The target is an MmcQ/YjbR family DNA-binding protein from Alphaproteobacteria.

Target sequence: MTWDEVVALALALPGATRGTSYGRDAVLVRGKMFVVTGKEPDHIVLRAGLDEVEMLIATDPGCFYQTPHYVGWPAVLARLAAADPERIAVLLERAWAGHASAAQRKARGL

Starting minibinder: SGSGGTTPRDRRLIRRLKRILERMKRLIRRLSRKEKAGASQAVKNRIRRRIRRLKRRAKRIFNKVKGAPEAQKSVQDMMEFMDNFD

All structures and effects on binding are a prediction model's presumably reasonable guesses, not measurements.

The first mutant carries D86E, at the binder's tail, where the aspartate hydrogen-bonds to target H99. Predicted affinity is about the same, so the starting design remains the baseline. The longer glutamate rests against H99 instead, apparently an even trade.

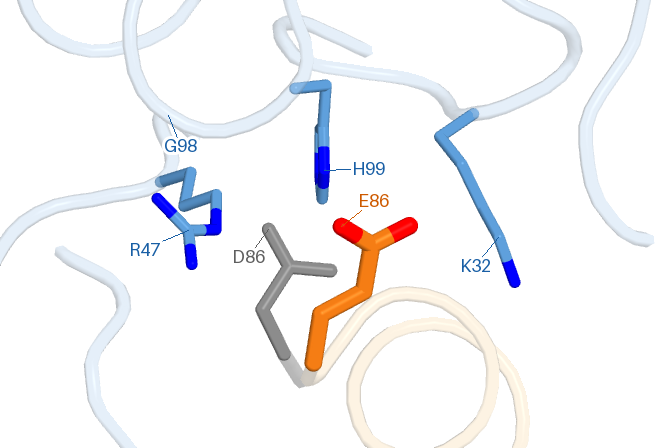
D86E near target K32, R47 and H99, with the old side chain gray, the new one orange and target residues blue. Throughout, dashed lines are the polar contacts of just the one model drawn; the discussion ignores those that don't recur across predictions.

Q76R replaces a helix 3 glutamine that hydrogen-bonds to the backbone of target Y22. Predicted binding is essentially unchanged, and Q76 stays. The arginine lies against Y22, which may offset the lost bond.

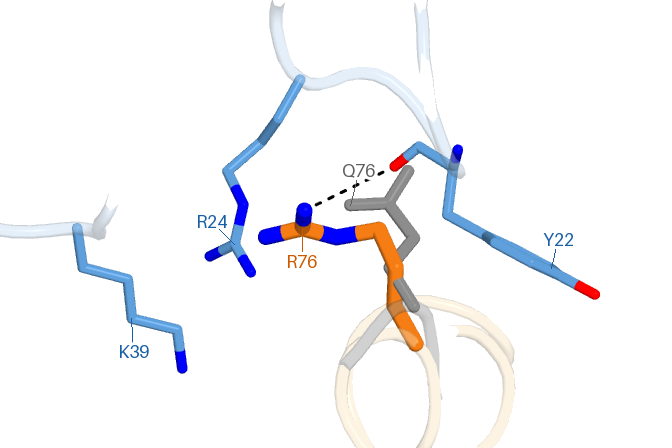
Q76R beside target Y22, R24 and K39.

The next mutant combines M24I in helix 1 with D77G and M82Y in helix 3. Both methionines touch target W73, while D77 forms salt bridges with target R24 and K39. Predicted affinity is lower, and the edits are dropped. No reliable pose emerges. Glycine removes a charge and tends to loosen helices, but any of the edits could be responsible.

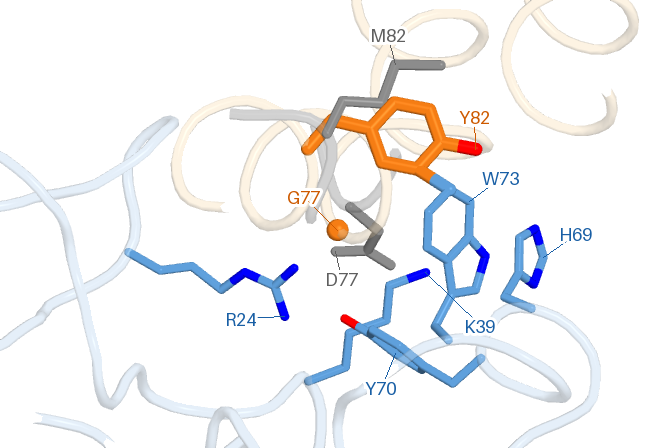
D77G and M82Y with target R24, K39, H69 and W73.

M82A alone shortens one of those methionines on target W73. Predicted binding is stronger, making this the baseline. Alanine still touches W73, and binder I28 gains contact with target P74. A small, helix-friendly residue may let the binder settle more comfortably around the tryptophan.

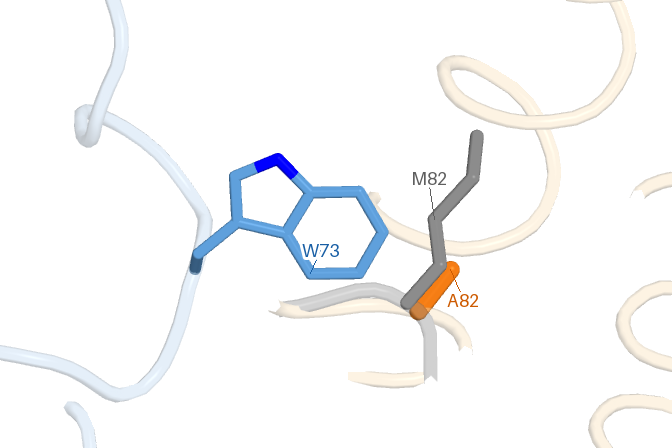
M82A next to target W73.

M78P changes a helix 3 residue that only grazes target H69. The mutant has higher predicted affinity and is carried forward. Proline meets target W73 and binder E80 gains a hydrogen bond to target S21, although binder M79 leaves target Y22. The rigid ring may steady this early part of the helix while adding nonpolar contact.

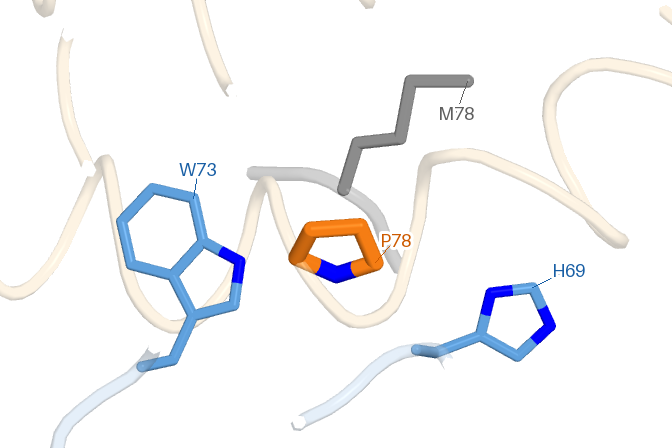
M78P with target H69 and W73.

F81I alters the helix 3 phenylalanine nestled among target M33, V45, Y70, W73 and A75. Predicted binding is far weaker, so F81 stays. The binder adopts a different pose, in which isoleucine reaches only W73. In this background, the smaller, branched side chain seems unable to hold the hydrophobic pocket.

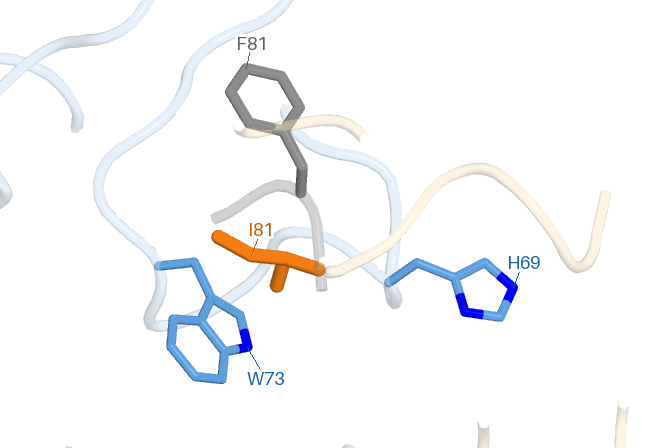
F81I near target H69 and W73, with the old binder laid onto the new pose.

F62V in helix 2 comes with E80D and D83Y in helix 3. All three original residues touch target Y22; E80 also bonds to target S21 and R24, and D83 hydrogen-bonds to Y22. Predicted affinity is much lower, and the baseline stands. The binder cannot be placed with confidence, perhaps because several supports around Y22 change at once.

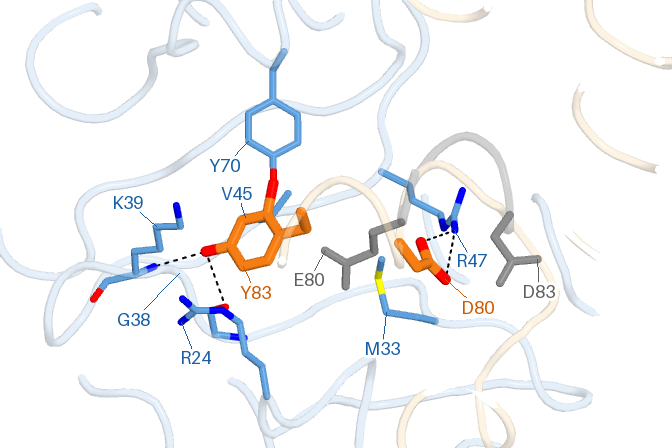
E80D and D83Y amid target R24, M33, K39, R47 and Y70.

I28L reshapes a helix 1 side chain touching target L50, W73 and P74. With stronger predicted binding, this mutant becomes the baseline. Leucine touches only W73, so the contacts do not explain the gain; its greater preference for helices may contribute.

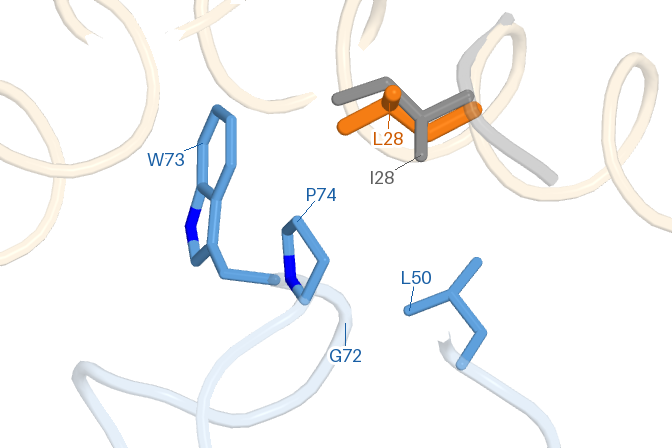
I28L beside target L50, W73 and P74.

S74L and D86Q change a helix 3 serine that brushes target H69 and the tail aspartate bonded to target H99. Predicted binding is far weaker, and neither is kept. The pose is too uncertain to show why.

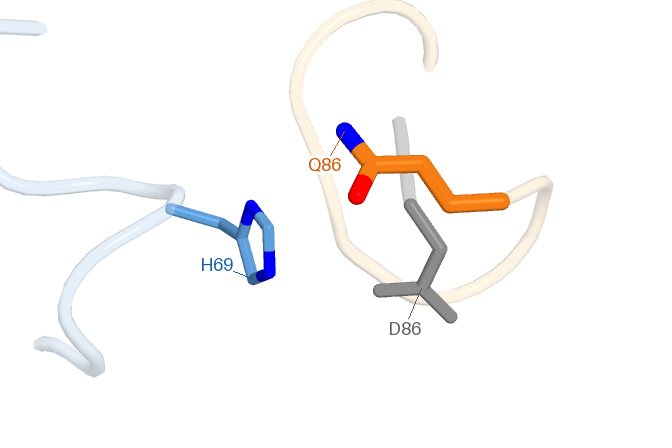
D86Q and target H69, with the old binder laid onto the new pose.

F62W enlarges the ring on target Y22, while F81I again replaces the phenylalanine in the pocket. The pair gives far lower predicted affinity and is set aside. There is no dependable pose. The result resembles that of F81I alone, leaving the tryptophan's effect unclear.

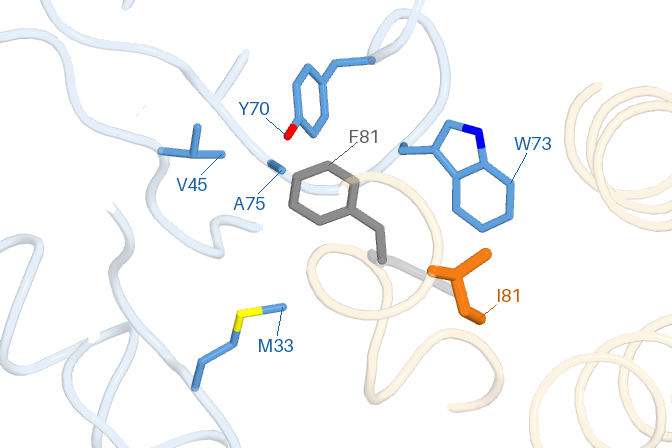
F81I among target M33, V45, Y70, W73 and A75.

S74Y and F81L replace the serine skimming target H69 and the same pocket phenylalanine. Predicted affinity is higher, and both join the baseline. Y74 still hardly reaches H69. L81 keeps target Y70, W73 and A75 but loses M33 and V45, while binder D77 regains a salt bridge with target R24. The pocket apparently does not require an aromatic ring, though neither edit can be credited alone.

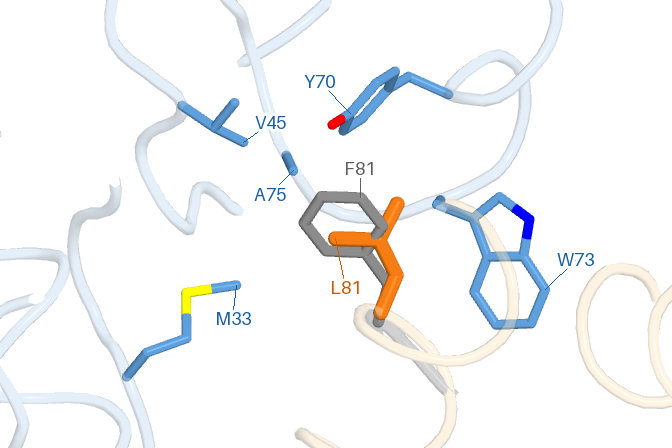
F81L among target M33, V45, Y70, W73 and A75.

The following mutant pairs L28Y with E80Y. L28 rests on target W73; E80 hydrogen-bonds to target S21, pairs with R24 and touches Y22 and M33. Predicted binding is much weaker, so both are discarded. Y28 keeps W73, and Y80 contacts target Y22, V36 and Y70 without the polar bonds. Binder P78 loses W73 and L81 loses target A75, suggesting that the added bulk unseats helix 3.

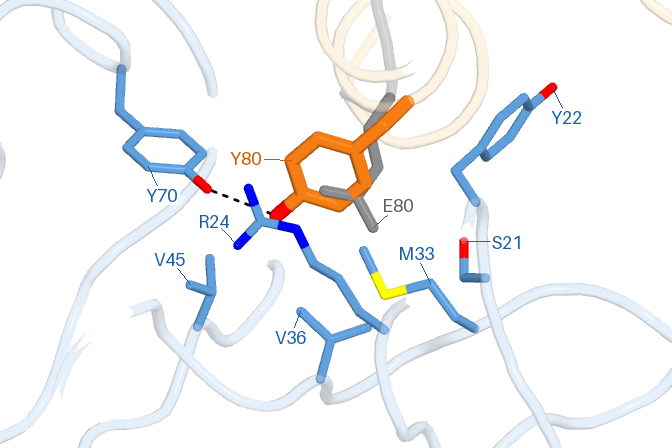
E80Y with target S21, Y22, R24, V36 and Y70.

L21F, F62W and L81I span all three helices. L21 touches target W73, F62 touches target Y22, and L81 occupies the pocket. Predicted binding is stronger, and all three are carried forward. The larger F21 and W62 keep those partners, I81 adds target R47 and P74, and binder Q76 and N84 gain hydrogen bonds to target Y22 and R47, respectively. This mutant differs from the earlier F62W and F81I pair only by F21 and Y74, so isoleucine's fit probably depends on the surrounding sequence.

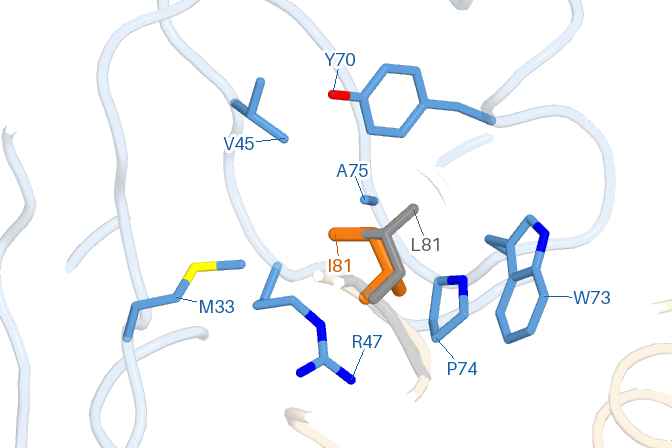
L81I among target R47, Y70, W73, P74 and A75.

E80K reverses the charge of a residue that hydrogen-bonds to target S21 and touches Y22 and M33. Predicted affinity holds about level, and E80 stays. Lysine lies along target Y22 and V36 and hydrogen-bonds to Y70. The baseline already lacks the salt bridge from E80 to target R24, which may explain the tolerance.

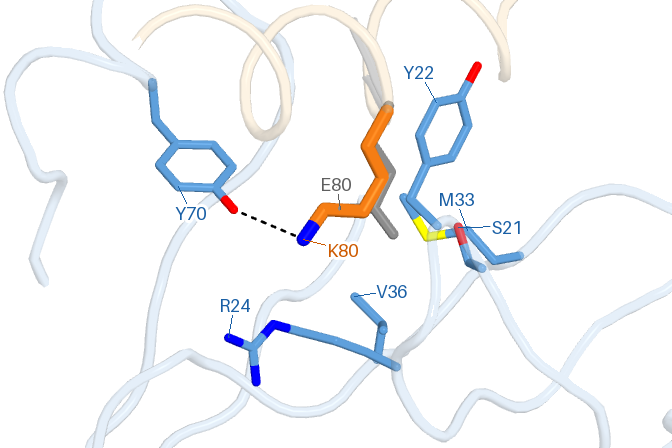
E80K with target S21, Y22, V36 and Y70.

N84D puts a charge where a helix 3 asparagine hydrogen-bonds to target R47, H99 and the M33 backbone. The result is weaker predicted binding, and N84 is retained. Aspartate keeps these partners and forms a salt bridge with R47, so the contacts offer no clear explanation. Partly burying a charge may cost more than the bridge returns.

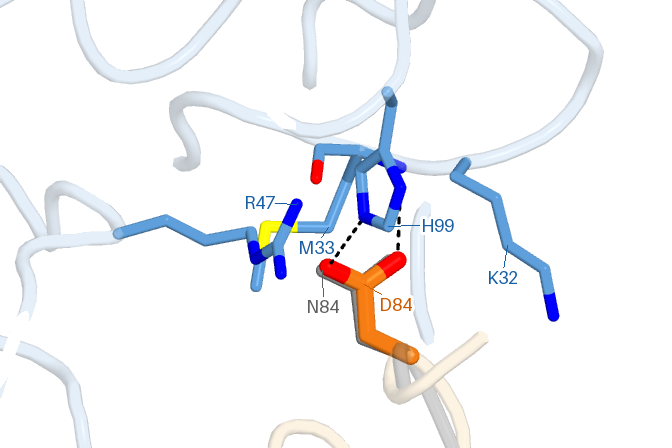
N84D beside target M33, R47 and H99.

L28V and S32D in helix 1 accompany N84L. L28 touches target W73, S32 grazes target L50 and D51, and N84 makes the bonds just described. Predicted affinity is far lower, leaving the baseline unchanged. V28 adds target P74 and D32 bonds to the L50 backbone, but binder F21 and M24 leave W73, and L84 merely touches target M33. Both the altered helix 1 packing and the lost hydrogen bonds could contribute.

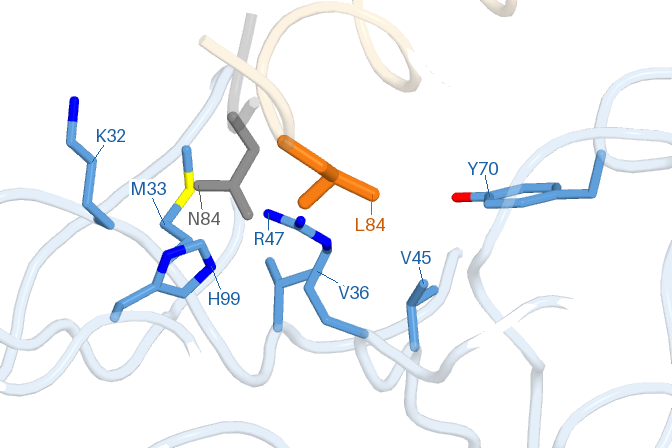
N84L near target M33, R47 and H99.

N84I changes only that hydrogen-bonding asparagine. Predicted binding is much weaker, and the edit is dropped. Isoleucine touches target M33 and R47, but only its backbone can hydrogen-bond, here to H99. Binder I81 also loses target P74 and A75. Together with the aspartate result, this suggests that the site prefers a neutral, polar side chain.

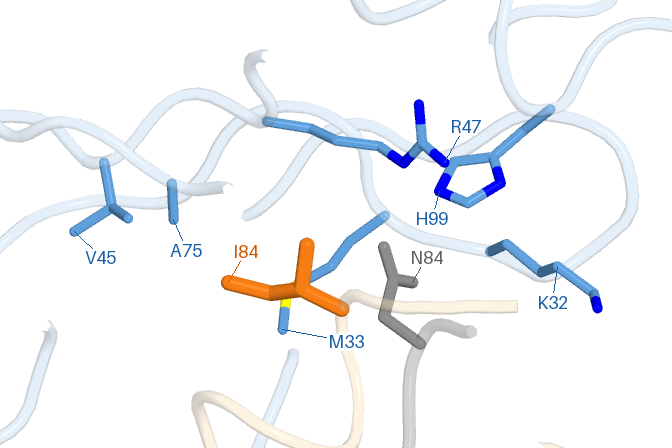
N84I with target M33, R47, A75 and H99.

D83M replaces an aspartate that hydrogen-bonds to target Y22 and, through its backbone, to K32. The mutant's predicted affinity is far lower, so D83 stays. The pose shifts: methionine settles among target M33, V36, V45 and Y70, and binder D77 loses target H69. The greasy side chain may pull helix 3 out of place.

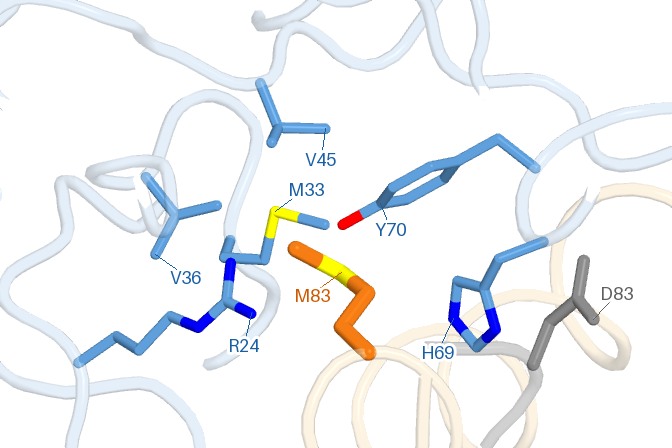
D83M near target M33, V36, V45 and Y70, with the old binder laid onto the new pose.

The best design carries L21F, I28L, F62W, S74Y, M78P, F81I and M82A. Its predicted binding is far stronger than the start's, and its interface is modelled with confidence.

Final sequence: SGSGGTTPRDRRLIRRLKRIFERMKRLLRRLSRKEKAGASQAVKNRIRRRIRRLKRRAKRIWNKVKGAPEAQKYVQDPMEIADNFD

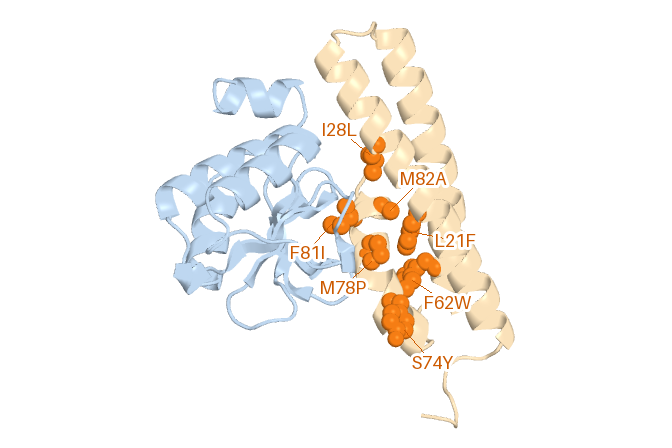
The final complex, with the target pale blue, the binder pale orange and side chains that differ from the start as orange spheres.

The predictions favor a binder that surrounds target W73 with nonpolar side chains: F21, M24 and L28 from helix 1, and compact P78 and A82 from helix 3. Binder position 81 needs a hydrophobic residue for the pocket by target Y70 and A75, with isoleucine suiting only some backgrounds. Around this core, they favor an aromatic residue at 62 and aspartate at 83 against target Y22, acidic D77 facing target R24 and K39, and neutral N84 bonding to target M33, R47 and H99. Binder positions 76, 80 and 86 tolerate some polar swaps. They disfavor hydrophobic residues at 83 or 84, aspartate at 84 and, on the less certain evidence of combined edits, glycine at 77 or tyrosines at 28 and 80.